Biochemist: The target is a DUF3124 domain-containing protein from Thiothrix: MKNNKRFALIFATWLASLPVQAETTRLDDSASVRSVVEASSVSDEQGVPLADSYDARFMVLKFGSVQYRLATAAYKGQTAKIYYVIPAVIEGLQNPNALTVNWKGNSLFAEGEGHAGDRKLVWSGTVTEDWMQDEVELEMQVELAQLRLREGQRFGFESYFEIETNE

The starting nanobody, numbered sequentially along its chain, is: QVQLVESGGGLVQAGGSLRLSCAASGRSDNALWMGWFRQAPGKEREFVAVVFDFIDLTDYAHSVKGRFTISRDNAKNTVYLQMNSLKPEDTAVYYCAVRFVDEEVGLKTYWGQGTQVTVSS

The two are predicted to dock like this:
């Protein structure tokens, strides 16, 4: 005599309701014309050439139009935010607020300003393109008294972009 | 105390060349800029050329662009002005200048005593 016991296997799929988290990733900007931007002019806060300014408190570095080209194909169809990020630590800068970066996009990126360590929203929407591009008018203002440069030390930094998505 | 010593001035015929030198001593930190200025008789001192070594940038007065070249010897705290295709209008006393961040007074510019450049026609 064989006992036919039917065991109903109930697979309780524990679909744990995972919290929806924004994912923040550094965008690939390697196709941009320059990721490190060189100044084309240096003036005081009133536009006088810096060497000819006897009472300058700030230097203004003008970079002109800088082309950015961001690789966005991986995010197509997603709602996202794109941020322009200024590094928090810049060698030779004593106070983050002593640096002000001003940018103005031509077509895509919102204009803005920020200090060292700032992360500023420049675009929000649904990603529809493989590449997101803009020409950005770029300017930096530095409070001269807040620079401490050792002999031979160069002053520079590299801003970058981050993308934030909901998954 | 920073001291600046210029050399290389003199008398030269129009179309000739001179090389000015300026040696800086007395500080070990980086200058914001080093440069050259000039003053002709009866005129105000005017900018000639500058180097911002910490950002690898040079600049020139429009009147000397293409004829004068500023350069720096990083090992010797020395700045040079190569002056080519000299004109009588370039006749002036040439001053070296340097500007530092100064913890007592904020920013400070130091001047050389000047070197005479005379360009005869």
């Amino acid at each position: 005599m064989k006992n036919n016991k039917r065991f109903a296997l109930i697979f309780a799929t524990w679909l744990a309701s995972l919290p929806v988290q924004a994912e923040t990733t550094r965008l690939d900007d390697s196709a941009s014309v320059r990721s490190v931007v060189e100044a084309s002019s240096v003036s005081d806060e009133q536009g006088v050439p810096l060497a000819d300014s006897y009472d300058a408190r700030f230097m203004v570095l003008k970079f002109g139009s800088v082309q950015y080209r961001l690789a966005t194909a991986a995010y197509k169809g997603q709602t996202a935010k794109i941020y322009y990020v200024i590094p928090a630590v810049i060698e030779g800068l004593q106070n983050p607020n002593a640096l002000t970066v001003n940018w103005k996009g031509n077509s895509l990126f919102a204009e803005g300003e920020g200090h060292a360590g700032d992360r500023k929203l420049v675009w929000s929407g649904t990603v529809t393109e493989d590449w997101m591009q803009d020409e950005v008018e770029l300017e930096m203002q530095v409070e001269l008294a807040q620079l401490r440069l050792r002999e031979g030390q160069r002053f520079g930094f590299e801003s970058y972009f981050e993308i934030e998505t909901n998954e | 105390q920073v001291q600046l010593v210029e050399s290389g001035g003199g008398l030269v015929q129009a179309g000739g060349s001179l090389r000015l030198s300026c040696a800086a001593s007395g500080r070990s930190d980086n200058a914001l800029w080093m440069g050259w200025f000039r003053q002709a008789p009866g005129k105000e001192r005017e900018f000639v050329a500058v180097v911002f070594d910490f950002i690898d940038l040079t600049d020139y007065a429009h009147s000397v662009k293409g004829r004068f070249t500023i350069s720096r010897d990083n090992a010797k705290n020395t700045v040079y002005l190569q002056m080519n295709s000299l004109k009588p209008e370039d006749t002036a006393v040439y001053y070296c200048a340097v500007r530092f961040v100064d913890e007592e007074v904020g920013l400070k510019t130091y001047w050389g005593q000047g070197t005479q450049v005379t360009v005869s026609s």

Structural biologist: All the structures and outcomes here are computed predictions; none is a laboratory measurement.

Biochemist: What does F52L do? In the nanobody's CDR2, F52 rests against target V42 and L50.

Structural biologist: The score is essentially unchanged, so the parent sequence stays. Leucine keeps target L50 but loses V42, while binder L32 and F54 pick up target L147. Those shifts may offset the smaller side chain.

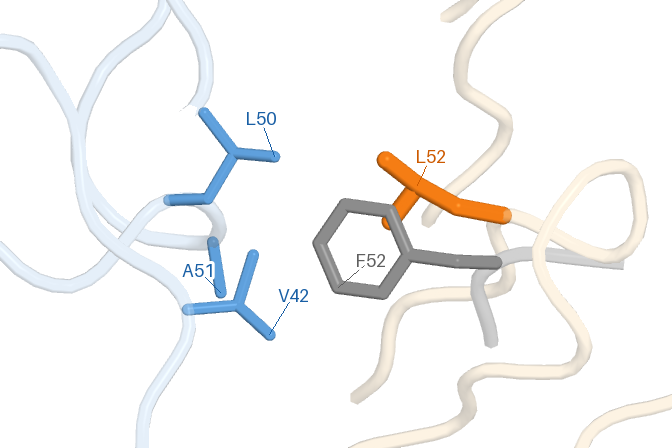
F52L beside target V42, L50 and A51, with the old side chain gray, the new one orange and target residues blue. Dashes in these pictures mark polar contacts in a single prediction; the text follows the consensus of the predictions, so the two can differ.

Biochemist: And I55D? This CDR2 isoleucine sits against target L61 and F155.

Structural biologist: That is a large predicted loss, and we keep isoleucine. The variant cannot be placed reliably on the target. Burying a charge against hydrophobic side chains is probably too costly.

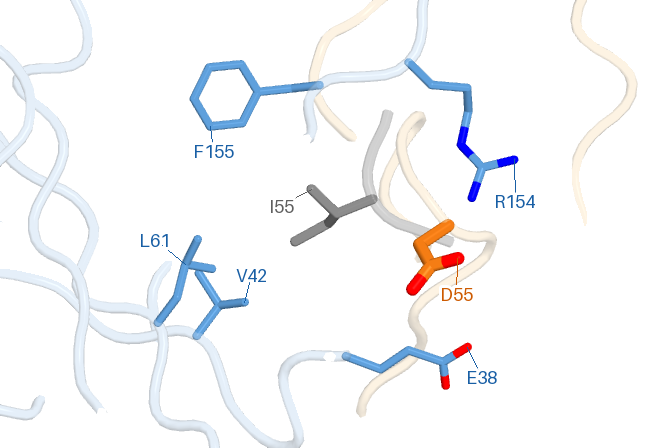
I55D laid onto the earlier design's pose, with target E38, V42, L61, R154 and F155.

Biochemist: What about F52P, at the ring touching target V42 and L50?

Structural biologist: It is far inferior by the score and is dropped. No dependable binding arrangement emerges. Proline restricts the backbone and lacks an amide hydrogen, so it may distort CDR2 in a way leucine does not.

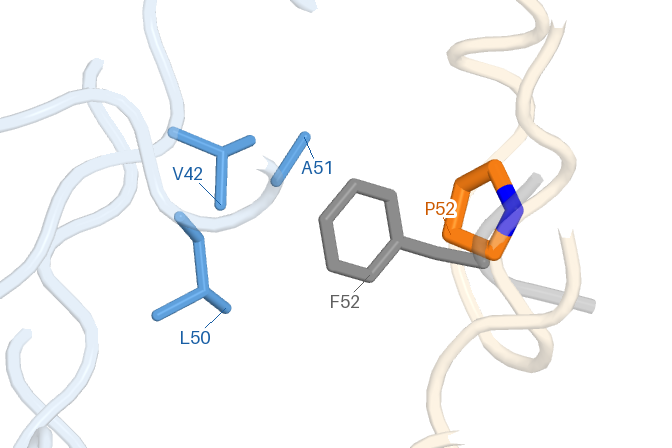
F52P with target V42, L50 and A51.

Biochemist: In CDR1, N30 lies against target L149, hydrogen-bonds with it backbone to backbone, and also bonds to the backbone of target Q153. How does N30D fare?

Structural biologist: It is expected to enhance affinity and enters the parent sequence. D30 keeps the L149 interactions, touches target E151 and now bonds to the backbone of target G152. A carboxylate accepts hydrogen bonds well, which may suit this loop's backbone amides despite the nearby glutamate.

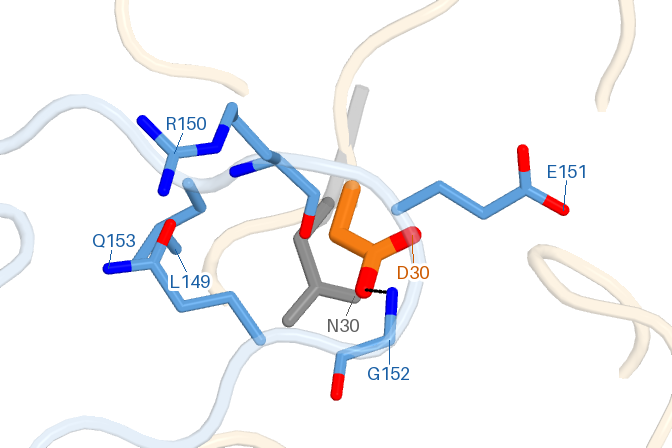
N30D with target L149, R150, E151, G152 and Q153.

Biochemist: Nearby in CDR1, L32 contacts target L144. What happens with L32K?

Structural biologist: Affinity is expected to fall sharply, so leucine stays. Lysine meets target L147 instead, and binder D30 loses both its backbone bond and its packing with target L149. A charge among these leucines probably unsettles the loop.

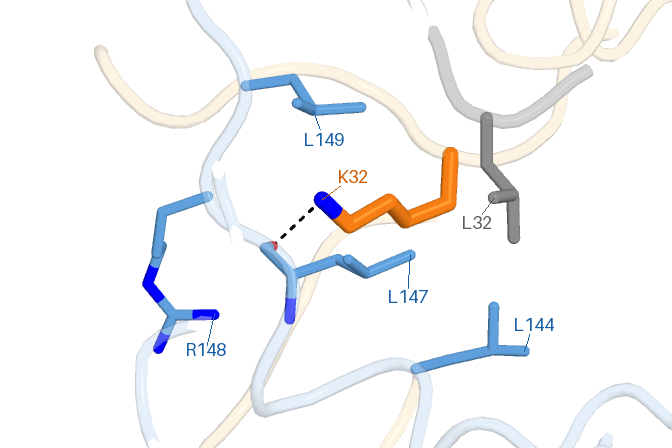
L32K with target L144, L147, R148 and L149.

Biochemist: D56, in CDR2, lies against target R154 and forms a salt bridge with it. What does D56G do?

Structural biologist: The score holds level, and the parent sequence stands. Glycine only grazes R154. The bridge apparently adds little, perhaps because water competes for both charges.

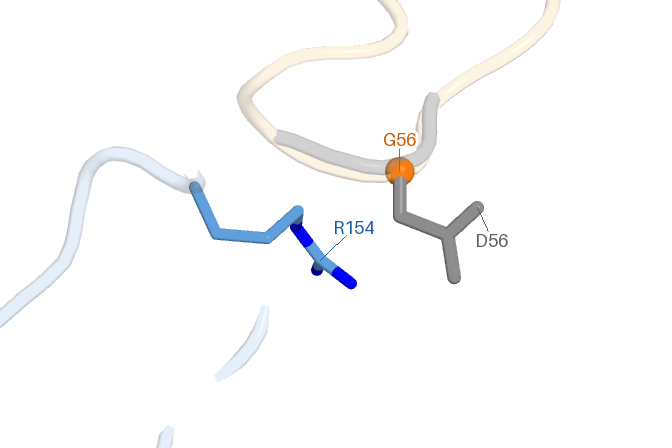
D56G with target R154.

Biochemist: And L57S, where the CDR2 leucine leans on target V42?

Structural biologist: This variant is inferior by the score and is set aside. Serine just brushes target A39 and V42, so it likely gives up hydrophobic contact without a replacement.

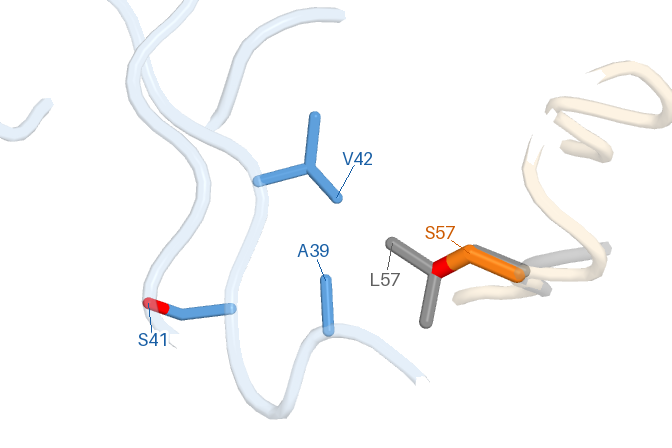
L57S with target A39, S41 and V42.

Biochemist: S28, in CDR1, hardly reaches target E151. What about S28T?

Structural biologist: It gives a predicted loss, so we keep serine. Threonine makes no consistent contact with the target, and the contacts offer no clear explanation.

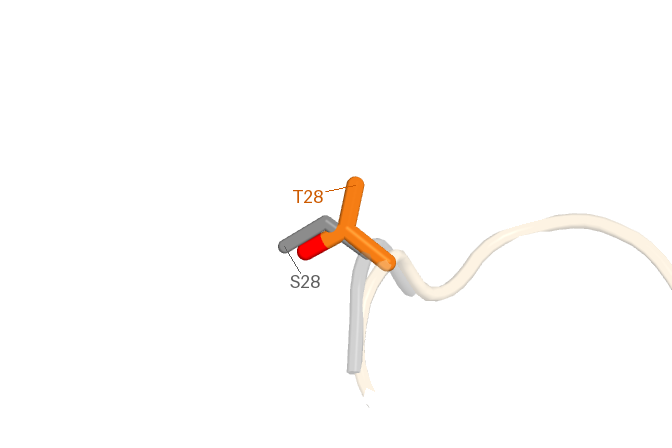
S28T, with no target residue close enough to draw.

Biochemist: In CDR3, R99 hydrogen-bonds to the backbone of target S53 and Y54. How does R99G do?

Structural biologist: It is superior by the score and joins N30D in the parent sequence. Glycine has no lasting target contact, but framework F37 now meets target A51, and binder L107 reaches target L50. Removing the bulky arginine may let that helix settle against the nanobody. There are costs: binder D30 loses target L149 and sits near the like charge of E151, and binder L32 loses target L144.

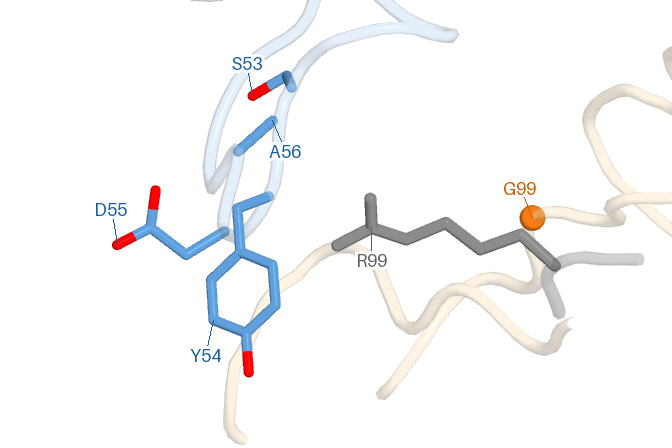
R99G with target S53, Y54, D55 and A56.

Biochemist: What does F52L do in this parent sequence, where F52 still touches target V42 and L50?

Structural biologist: Here it is a large predicted loss and is discarded. Leucine holds V42 but loses L50, although binder D56 gains a salt bridge with target R154. In neither background does leucine span both hydrophobic residues. The ring's reach may matter more now, though why the penalty differs so much is unclear.

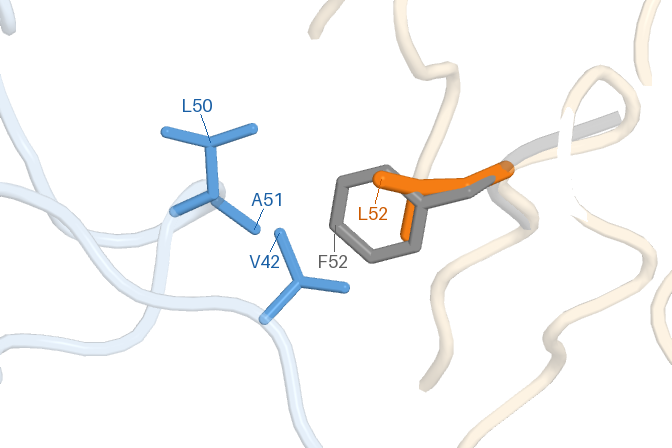
F52L with target V42, L50 and A51.

Biochemist: And S28T, now that S28 has no regular partner on the target?

Structural biologist: No real change is predicted, and serine stays. Threonine finds no partner either, so the position seems peripheral.

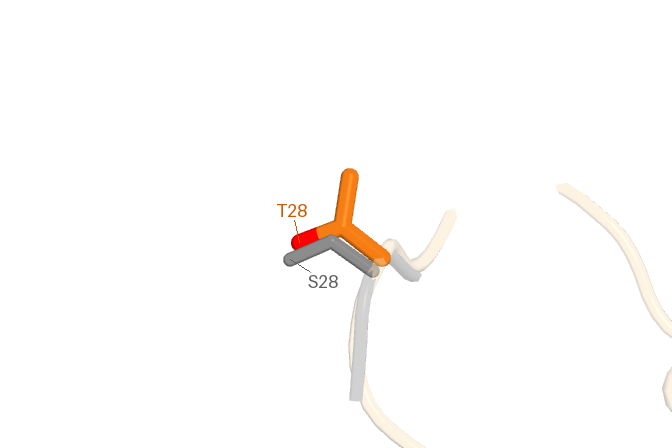
S28T, with no target residue near enough to show.

Biochemist: What about D56G, with D56 now only skimming target R154?

Structural biologist: It is again level by the score, leaving the parent sequence alone. Glycine skims R154 too, further suggesting that this aspartate contributes little.

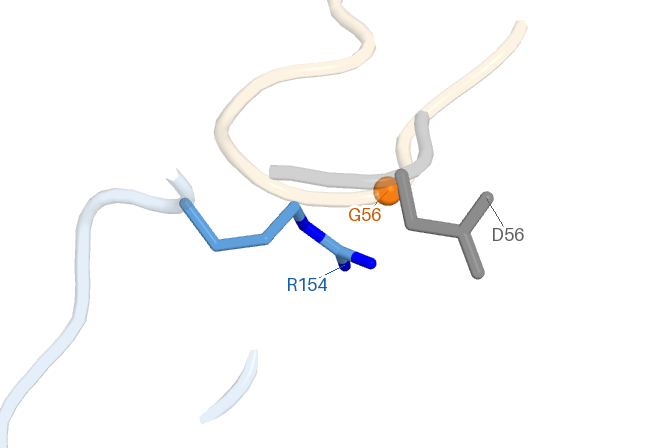
D56G with target R154.

Biochemist: V101, in CDR3, lightly touches target L144, A145 and L147. What comes of V101A?

Structural biologist: A predicted gain, which we carry forward. Alanine nestles against L147. Binder L32 regains target L144, while binder D30 recovers its backbone bond with target L149, touches R150 and sheds the charge conflict with E151. The smaller side chain probably lets CDR1 and CDR3 seat together more closely.

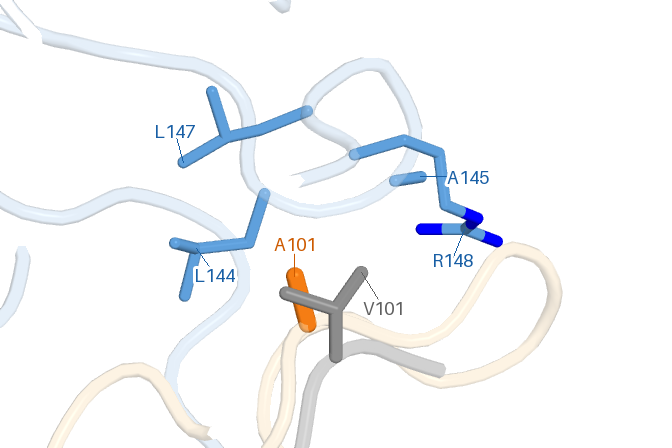
V101A with target L144, A145, L147 and R148.

Biochemist: L57 now makes only glancing contact with target A39 and V42. How does L57S fare here?

Structural biologist: It ties with the parent sequence, which we retain. Serine lies against target E38 and A39, hydrogen-bonding to E38 and the A39 backbone. Unlike before, there is little packing to lose and there are polar partners, which may explain the tolerance.

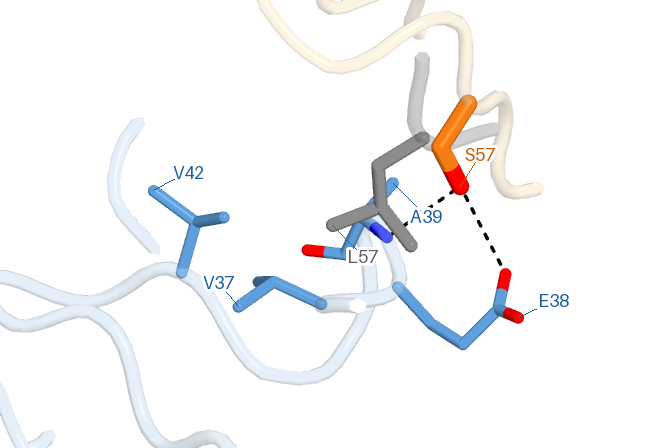
L57S with target V37, E38, A39 and V42.

Biochemist: E103, in CDR3, forms a salt bridge with target R148. What does E103Q do?

Structural biologist: Affinity is expected to stay much the same, and glutamate remains. Glutamine loses the bridge and only brushes target A145, so this charge pair also seems dispensable.

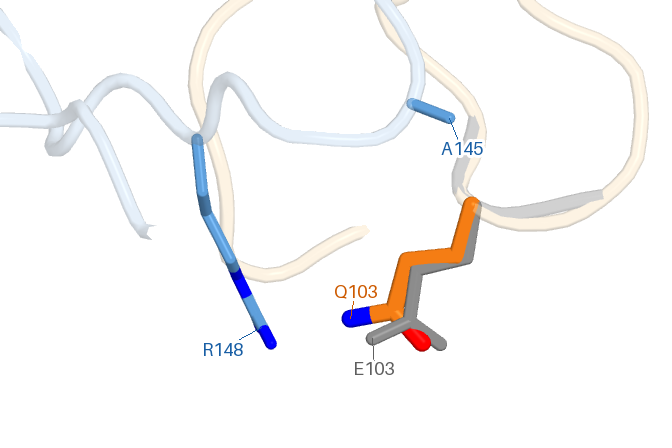
E103Q with target A145 and R148.

Biochemist: L107, in CDR3, fits against target L50, S53 and A56, with a backbone-to-backbone hydrogen bond to A56. What about L107I?

Structural biologist: It is expected to reduce affinity, so leucine stays. Isoleucine trades those interactions for target L144, and binder W33 loses target L50 and A51. Branching next to the backbone probably fits this site poorly.

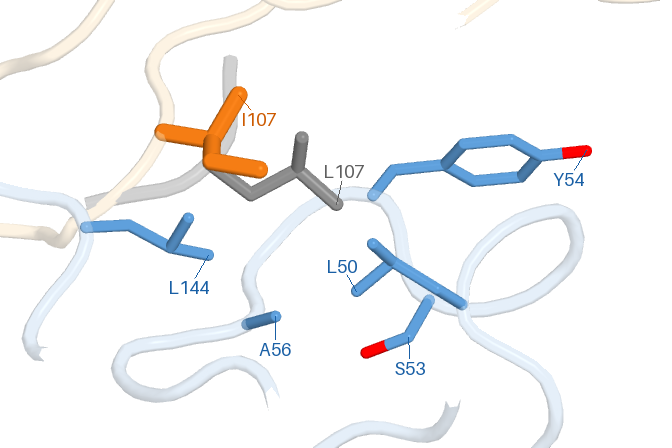
L107I with target L50, S53, Y54, A56 and L144.

Biochemist: And V105G? That CDR3 valine sits at the fringe of target A56 and R57.

Structural biologist: The variant is inferior by the score and is not kept. Glycine has the same faint contacts, but binder L32 loses target L144. Valine may help indirectly, by steadying the loop.

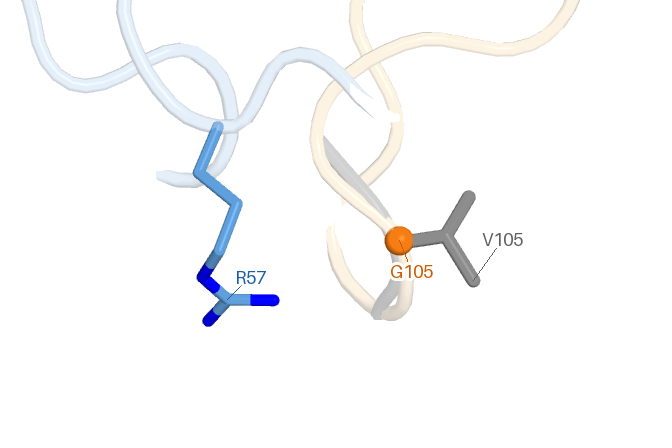
V105G with target R57.

Biochemist: What does L107A do to the leucine's packing with target L50, S53 and A56, and its backbone bond to A56?

Structural biologist: The result is a predicted loss, and the parent sequence stands. Alanine keeps the bond but loses the packing. Together with the isoleucine variant, this suggests the site needs both leucine's size and its shape.

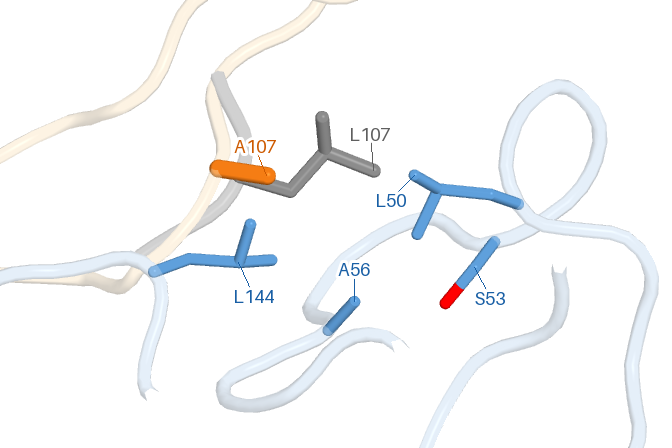
L107A with target L50, S53, A56 and L144.

Biochemist: Which design is best overall?

Structural biologist: N30D+R99G+V101A is far superior to the start by the score, and its interface is predicted with confidence: QVQLVESGGGLVQAGGSLRLSCAASGRSDDALWMGWFRQAPGKEREFVAVVFDFIDLTDYAHSVKGRFTISRDNAKNTVYLQMNSLKPEDTAVYYCAVGFADEEVGLKTYWGQGTQVTVSS

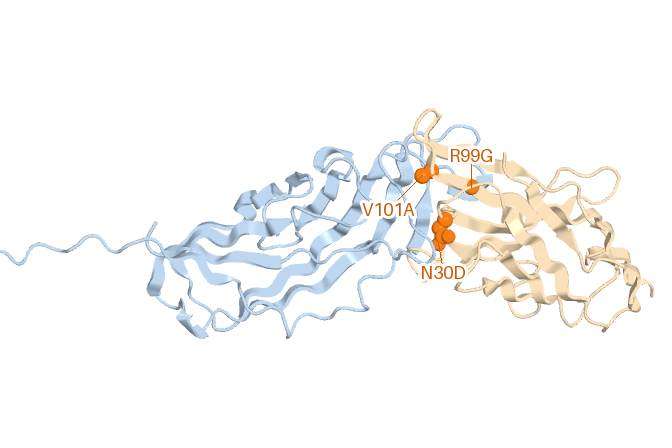
The whole final complex, target pale blue and binder pale orange, with side chains that differ from the start as orange spheres.

Biochemist: So what does this target want from a binder?

Structural biologist: The predictions favor hydrophobic packing supported by backbone hydrogen bonds. Binder W33, F37, V50, F52 and L107 gather around target L50 and A51, with phenylalanine preferred at 52 and leucine at 107. Binder F54 covers target M59, L149 and F155 and bonds to the F155 backbone, though neither it nor W33, F37 or V50 is tested by an edit.

They also favor binder aspartate at 30 for the target's L149 to G152 loop, leucine at 32 against target L144, and small residues in CDR3: glycine at 99 and alanine at 101. Small is not always preferred, since valine outperforms glycine at 105.

The salt bridges from binder 56 and 103 look optional, and tolerance at 28 and 57 depends on the background. The predictions argue against lysine at binder 32, aspartate at 55, proline or leucine at 52, and shortening or rebranching L107.